Q: What is the target, and where does the binder sit?

A: The target is RuvC, a resolvase that cuts Holliday junctions in DNA. The site centres on one helix, with a neighbouring strand and loops, and the binder lays two helices across it. All structures and outcomes here come from prediction, and real binding may differ.

Q: The target sequence is: MPIIAIDPGNVQSGYCVIDQKTLRPLEFGKIDNEELLKKLESAVEQGWRWAVIEMVASYGMSVGRDVFDTTVWIGRFYQVLSDQCPVRMLCRIEEKKHICHDSRANDTSIRRALIDRFAAHDLKNGKGTKKKPDFFYGFKADVWAAYALGLTAIENRENDYKFSTT

The starting binder, our first template, is: HEREEEEEELRREYRRLKKELRGLIDKFDELRENGGEKISSSTRSRYYRALFPLFQALQFLSNRLQERREEEEEERRRRR

The predicted pose of the binder on its target:
């Protein structure tokens, strides 16, 4: 049964629906937050077994407008989803540790690790072509983050999960 | 008996915290409507500091409820 992973933004969010057995991305995109909120209202009908949302962290620093707005959107997504399915939350440092074994990894390192794992033979950065699509066919920059979040949530059992507060 | 009582307490607290989350979002919407784009950095930090621990608590309760559901499923499989 699939799950949905959400990489929230202040205006638009990336999302990826992932098959838990094959780890294949089934549906994905970057859409306006209001459009995503409406999509999430039908989580039961879409058959998502659970959801994961990336939580932003300030680490004790002052909170800018973009981070604050994103946090409020996370709350709205959580409200809609939590009435329909279980919702997990992860911070990005946990994704970096899981996928790259390095809490300082950047987006490029995450993408390379994913390609090396799932699409090592691909000529177009794991995407393939329209005639011969590969594992990440159709992925855009914003979707990679949503997939990384979902993969981490699937492979890191909930008993290993925690937020950093220091 | 005790197990069911504990689960009910967890579910009640989870629902209470979700209500608190809704309340914070509603308060933010009121601030935005009244103050517009000029919400101060200190006000934003105050709301973030309320939201972040609330998400942590919700996540903790959700994990505990999920663990109990998995334990119940495993017990049913073993009993046949």
């Amino acid at each position: 049964m699939p799950i949905i992973a959400i990489d929230p933004g202040n205006v638009q969010s990336g999302y990826c629906v992932i098959d838990q057995k094959t780890l294949r991305p089934l549906e994905f995109g970057k859409i306006d937050n209001e459009e995503l909120l409406k999509k999430l209202e039908s989580a039961v009908e879409q058959g998502w077994r659970w959801a994961v949302i990336e939580m932003v962290a300030s680490y004790g620093m002052s909170v800018g407008r973009d981070v604050f707005d994103t946090t409020v959107w996370i709350g709205r997504f959580y409200q809609v989803l939590s009435d329909q399915c279980p919702v997990r939350m992860l911070c990005r440092i946990e994704e970096k540790k899981h996928i790259c074994h390095d809490s300082r990894a950047n987006d490029t390192s995450i993408r390379r690790a994913l390609i090396d794992r799932f699409a090592a033979h691909d000529l177009k950065n794991g995407k393939g072509t329209k005639k011969k699509p590969d594992f990440f066919y159709g992925f855009k920059a914003d979707v990679w983050a949503a997939y990384a979040l979902g993969l981490t949530a699937i492979e890191n059992r909930e008993n290993d999960y925690k937020f950093s507060t220091t | 008996h005790e197990r069911e009582e504990e689960e009910e307490e967890l579910r009640r607290e989870y629902r209470r915290l979700k209500k608190e989350l809704r309340g914070l979002i509603d308060k933010f919407d009121e601030l935005r409507e009244n103050g517009g784009e000029k919400i101060s950095s200190s006000t934003r930090s105050r709301y973030y500091r309320a939201l972040f621990p609330l998400f942590q608590a919700l996540q903790f309760l959700s994990n505990r409820l999920q663990e109990r559901r998995e334990e119940e499923e495993e017990e049913r499989r073993r009993r046949r």

What happens when the binder takes the mutations F55->V and N63->K?

A: The modelled interaction gets much weaker. In the binder's second helix, F55 rests against target M55, I74, G75 and M89. Valine keeps M89 and meets Y78, but probably cannot fill this hydrophobic patch. Position 63 only grazes the target before and after, though its share of the loss is unknown.

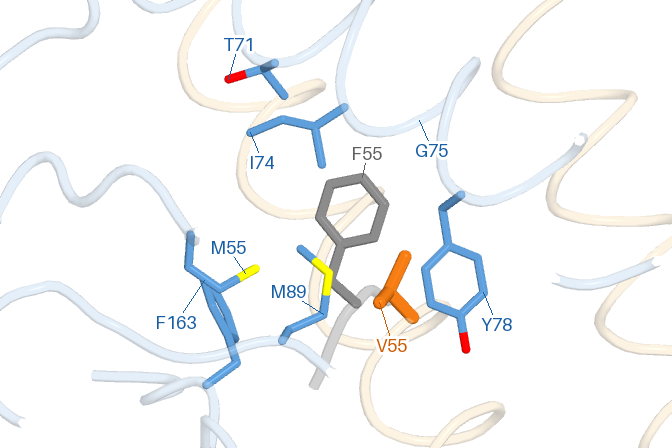
F55->V near target M55, I74, G75 and M89, with the old side chain gray, the new one orange and target residues blue. Dashes in these pictures mark polar contacts in a single prediction; the text goes by what most predictions agree on, which may be fewer bonds.

Q: What about L21->K with F55->Y?

A: This variant is expected to be a weaker binder. L21, in the first helix, lies against target G75, Y78 and Q79; lysine trades that packing for hydrogen bonds to G75 and Q79. Tyrosine keeps the contacts of F55 and bonds to the backbone of target T71 and G75. The new bonds may not repay the cost of partly burying polar groups.

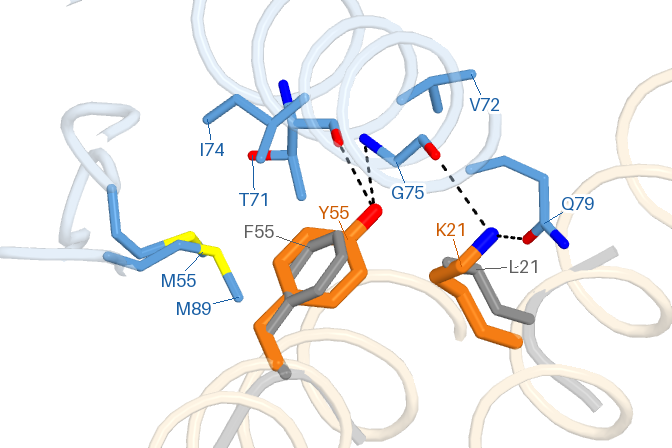
L21->K and F55->Y beside target T71, G75, Q79 and M89.

Q: And L21->V with S62->R?

A: The modelled interaction becomes much weaker, with no reliable placement of the binder. Valine may be too short to replace leucine, or arginine may clash where serine just brushes target V87. There are no dependable contacts to decide between them.

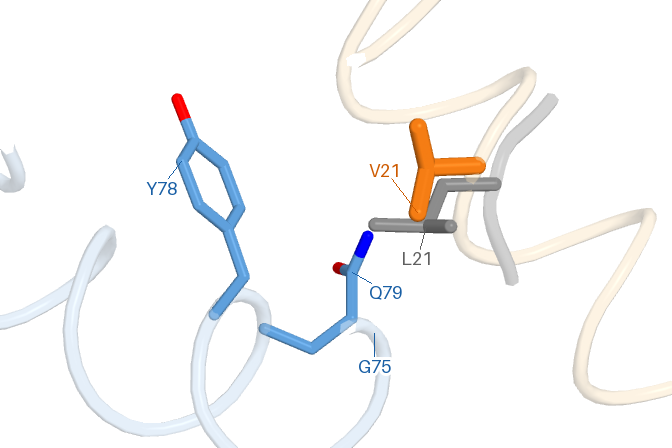
L21->V with target G75, Y78 and Q79.

Q: How do R44->K and F55->L fare?

A: They give a weaker modelled interaction. Binder R44 bonds to the backbone of target V63 and lies along G64, R65 and F68, whereas lysine retains only F68. Leucine at 55 keeps target M55 and gains Y78 but loses I74, G75 and M89. Either loss could matter.

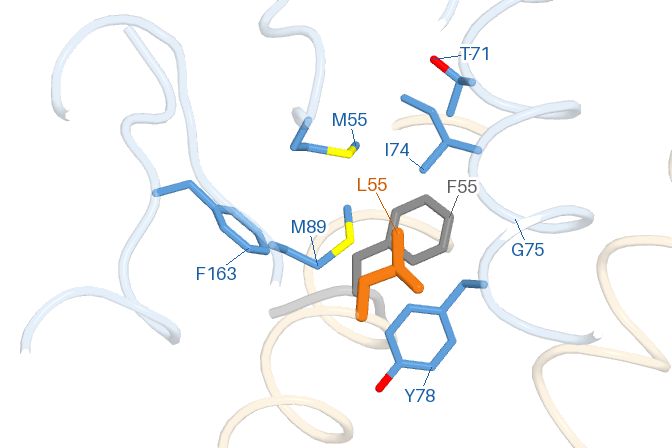
F55->L among target M55, I74, Y78 and M89.

Q: Next, Y48->Q with S62->H?

A: The modelled interaction is about the same. Binder Y48 bonds to the backbone of target V56 and S58 and touches V63 and T71, while glutamine makes only glancing contact. Histidine at 62 settles against target P86 and R88, which might compensate. The template stays.

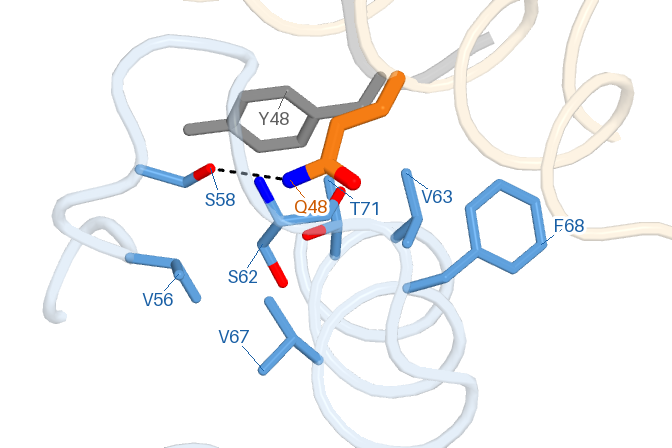
Y48->Q near target V56, S58, V63 and T71.

Q: What do F52->W and N63->R do?

A: Expected binding hardly changes. Tryptophan keeps the contacts of F52 with target M55 and A57, exchanging F163 for V56. Arginine at 63 forms a salt bridge with target D160 but also approaches the positive R88, so attraction and repulsion may cancel.

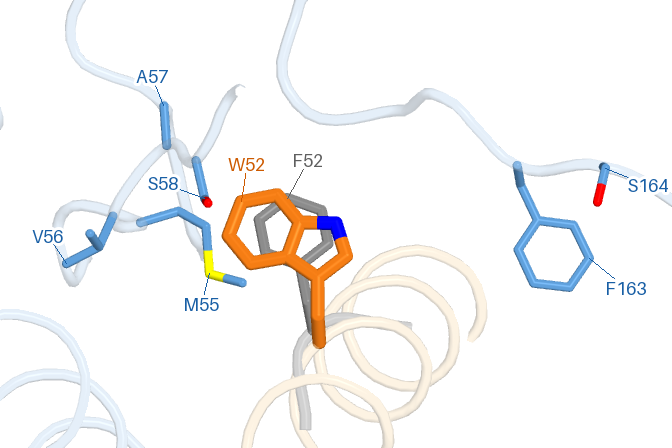
F52->W beside target M55, V56, A57 and F163.

Q: And F28->Y with Q59->D?

A: The modelled interaction gets stronger, and this variant becomes the template. Tyrosine at 28 covers target F68 and V72 as phenylalanine does. Aspartate at 59 keeps the backbone hydrogen bond to target M89 and now packs against that residue instead of R88 and Y161. Its negative charge plausibly suits the nearby R88, but neither mutation is tested alone.

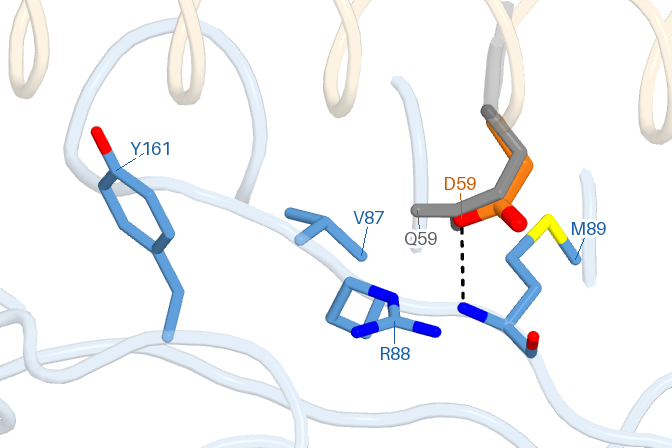
Q59->D with target R88, M89 and Y161.

Q: What follows from R44->E and L58->A?

A: A much weaker binder is expected, and the prediction finds no convincing arrangement. The variant reverses the charge of a side chain lying on target R65 and F68, and trims the leucine touching target Y78. Lost packing is a possible cause, since charge alone would seem to favor glutamate beside R65.

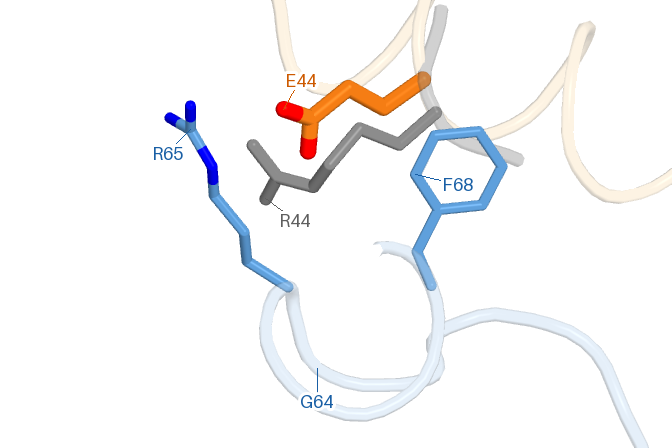
R44->E near target G64, R65 and F68.

Q: How about N63->H with E67->L?

A: This variant is expected to be a stronger binder and takes over as the template. Where asparagine only skims target R88, histidine packs against R88 and E158, hydrogen bonding to R88 and the E158 backbone. A ring that can donate and accept such bonds seems suited to this mixed-charge edge. Position 67 has no lasting target contact either way, though leucine could help indirectly by favoring the helix.

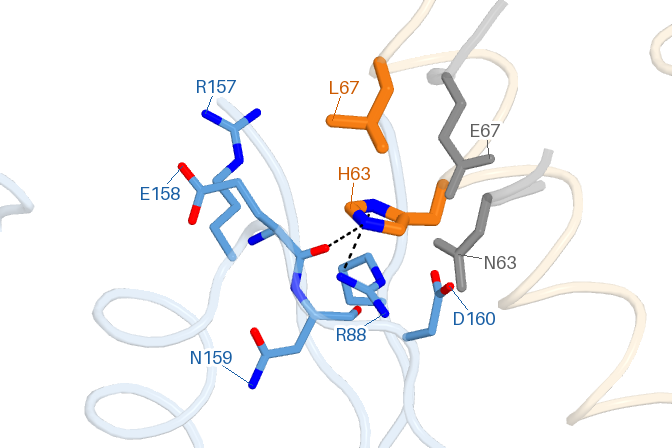
N63->H and E67->L, with target R88, E158 and D160.

Q: What about I25->L and F52->V?

A: The modelled interaction holds steady. Leucine at 25 shifts from target V72 to G75 and R76. Valine at 52 keeps only target M55, giving up A57, C91, F163 and T165, which suggests that those outer contacts contribute little.

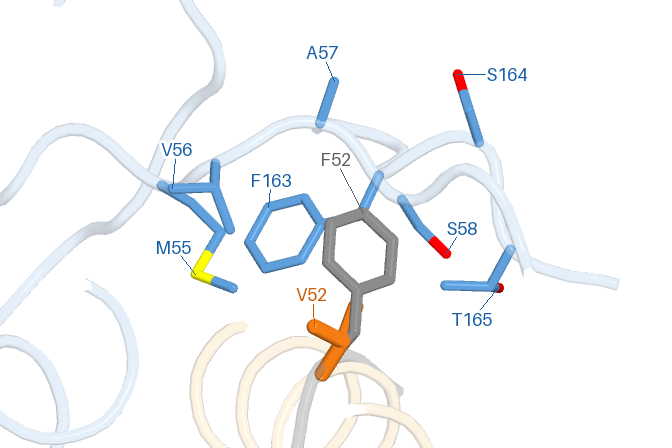
F52->V near target M55, A57, F163 and T165.

Q: And S45->Q with Y48->Q?

A: Expected binding is similar to the template's. Position 45 only brushes the target loop around V63 with either side chain. Glutamine at 48 loses the backbone bonds to target V56 and S58, but stays against V63 and T71 and bonds to T71, perhaps an adequate substitute.

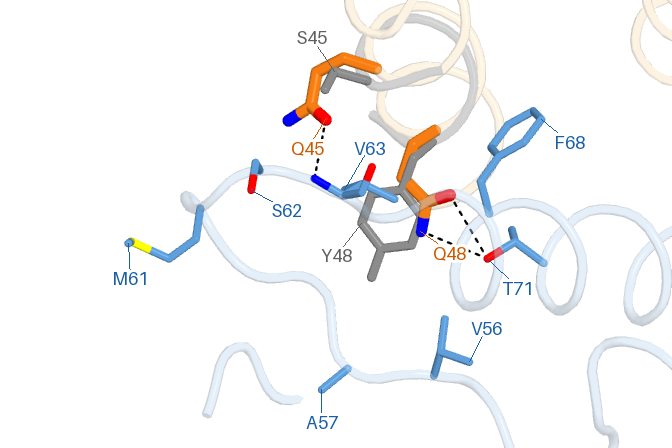
S45->Q and Y48->Q by target V56, V63 and T71.

Q: What if Y48->Q is combined with F52->V?

A: The modelled interaction is essentially unchanged. Glutamine again bonds to target T71, and valine touches only target M55. Even with both rings removed, this side of the interface appears tolerant.

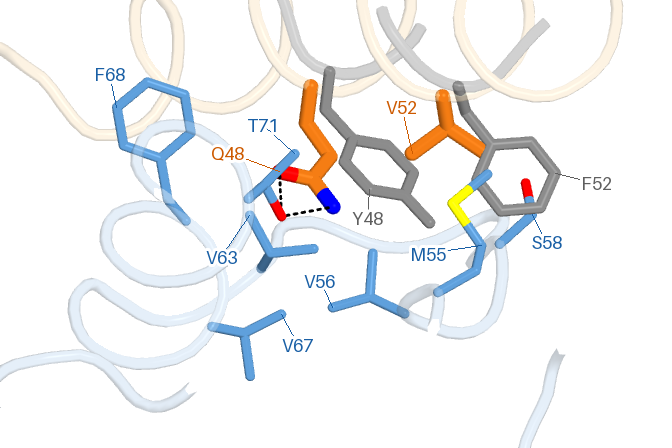
Y48->Q and F52->V with target M55, V63 and T71.

Q: How do S45->Q and Q66->E compare?

A: They leave the modelled interaction about level. Glutamine at 45 now touches target S62 and bonds to the V63 backbone. Glutamate at 66 turns a faint contact with target R157 into a salt bridge. Exposed polar contacts compete with water and may add little, and binder F52 and Q56 also lose target F163.

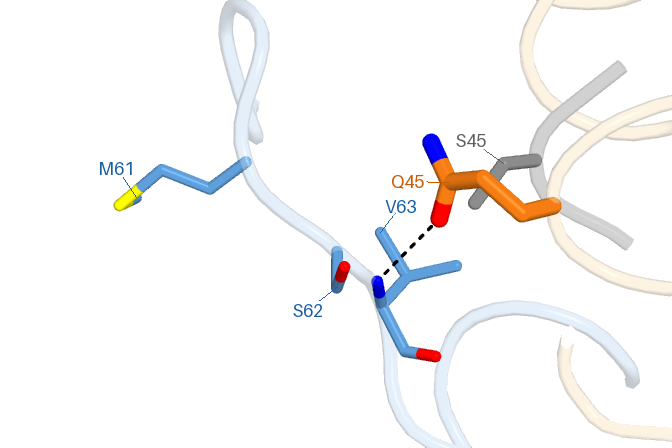
S45->Q beside target M61, S62 and V63.

Q: And D29->E with K38->R?

A: No real change in binding is expected. Both charges are preserved: position 29 keeps its salt bridge with target R76, and position 38, in the binder's loop, still has no regular target partner.

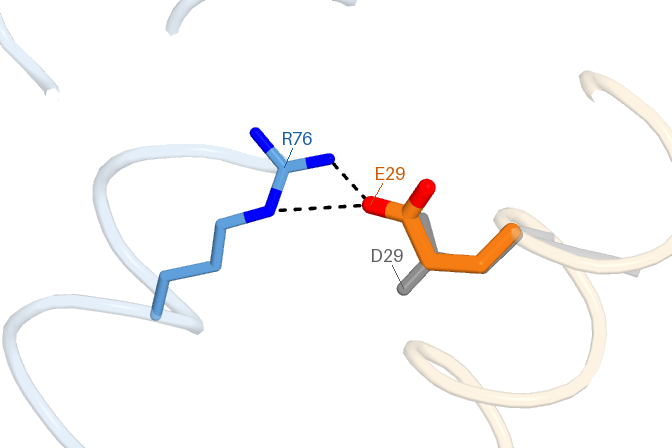
D29->E with target R76.

Q: What happens with F55->R and Q56->E?

A: The modelled interaction gets much weaker. Arginine reaches target I74 and M89 but loses M55 and G75, while position 56 moves from target F163 to M55. Binder Y14 and L21 also let go of target Y78. Charges probably sit poorly on this hydrophobic surface, though the two mutations cannot be separated.

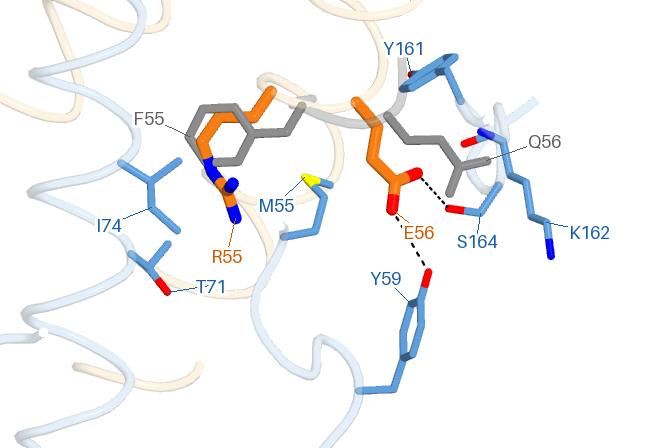
F55->R and Q56->E near target M55, I74 and Y161.

Q: What about S45->G with F55->Y?

A: This variant is expected to bind about as well as the template. Glycine gives up only a faint touch on target V63. Tyrosine preserves the packing of F55, adds target T71 and F163, and bonds to the T71 and G75 backbone. This points to L21->K as the likelier cause of the earlier loss with tyrosine, although the template differs.

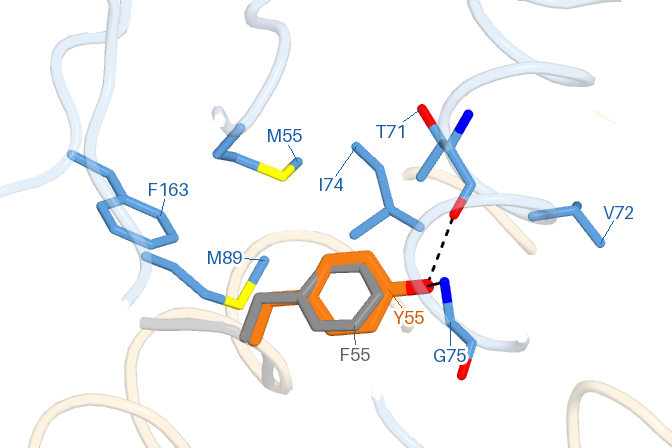
F55->Y among target M55, T71, I74, G75 and M89.

Q: And S62->W with E70->T?

A: The result is expected to be a much weaker binder. Tryptophan presses on target P86 and R88, and both the salt bridge from binder D59 and the hydrogen bond from binder H63 to R88 disappear. Threonine also loses the salt bridge of E70 with target R157. Crowding by the large ring, the lost charge or both may be responsible.

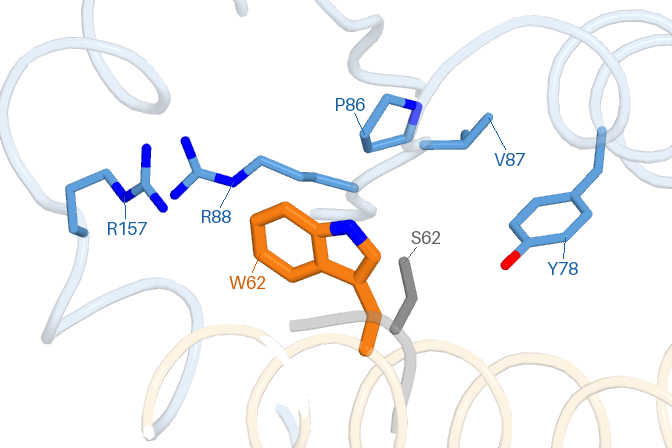
S62->W beside target P86, V87 and R88.

Q: What do K18->Q and F52->L do?

A: The modelled interaction stays much the same. Glutamine at 18 keeps a hydrogen bond to target S82 and replaces the salt bridge to D83 with a hydrogen bond, so charge there seems optional. Leucine at 52 retains target M55, F163 and T165.

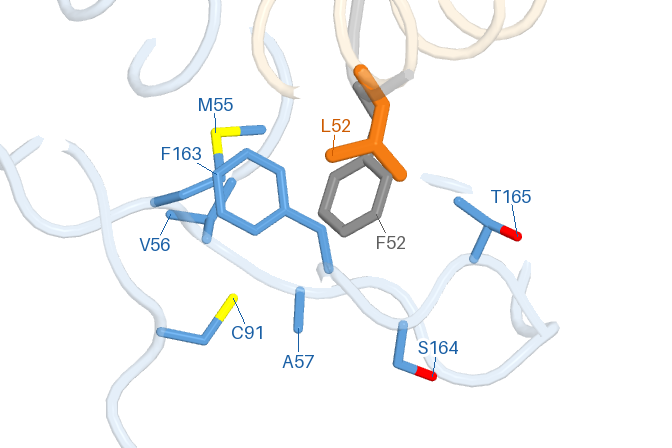
F52->L with target M55, F163 and T165.

Q: Which design comes out best overall?

A: The template carrying F28->Y, Q59->D, N63->H and E67->L, which is expected to be a stronger binder than the start and has a confidently predicted interface.

Its sequence is: HEREEEEEELRREYRRLKKELRGLIDKYDELRENGGEKISSSTRSRYYRALFPLFQALDFLSHRLQLRREEEEEERRRRR

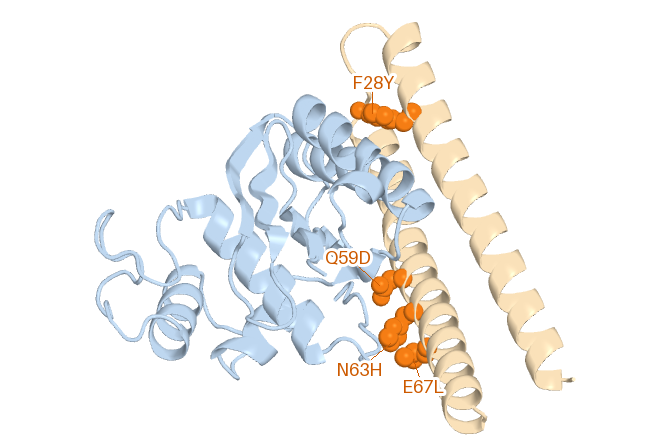
The final complex, with the target pale blue, the binder pale orange and side chains that differ from the start as orange spheres.

Q: So what does this target want from a binder?

A: The predictions favor hydrophobic cover along the target helix, with an aromatic ring at binder position 55 against target M55, I74, G75 and M89, and leucine at 21 over target G75 and Y78. Binder Y28, R44 and L58 continue that cover. Toward target R88, they favor aspartate at 59 and histidine at 63, with glutamate at 70 facing target R157. Mutations come in pairs, so these individual roles are inferences.

Binder positions 18, 25, 45, 48 and 52 accept the substitutions tried, and either acid serves at 29. The predictions argue against shrinking or charging positions 21 and 55. They also call for caution in replacing R44, trimming L58, removing the charge at 70 or putting arginine or tryptophan at 62.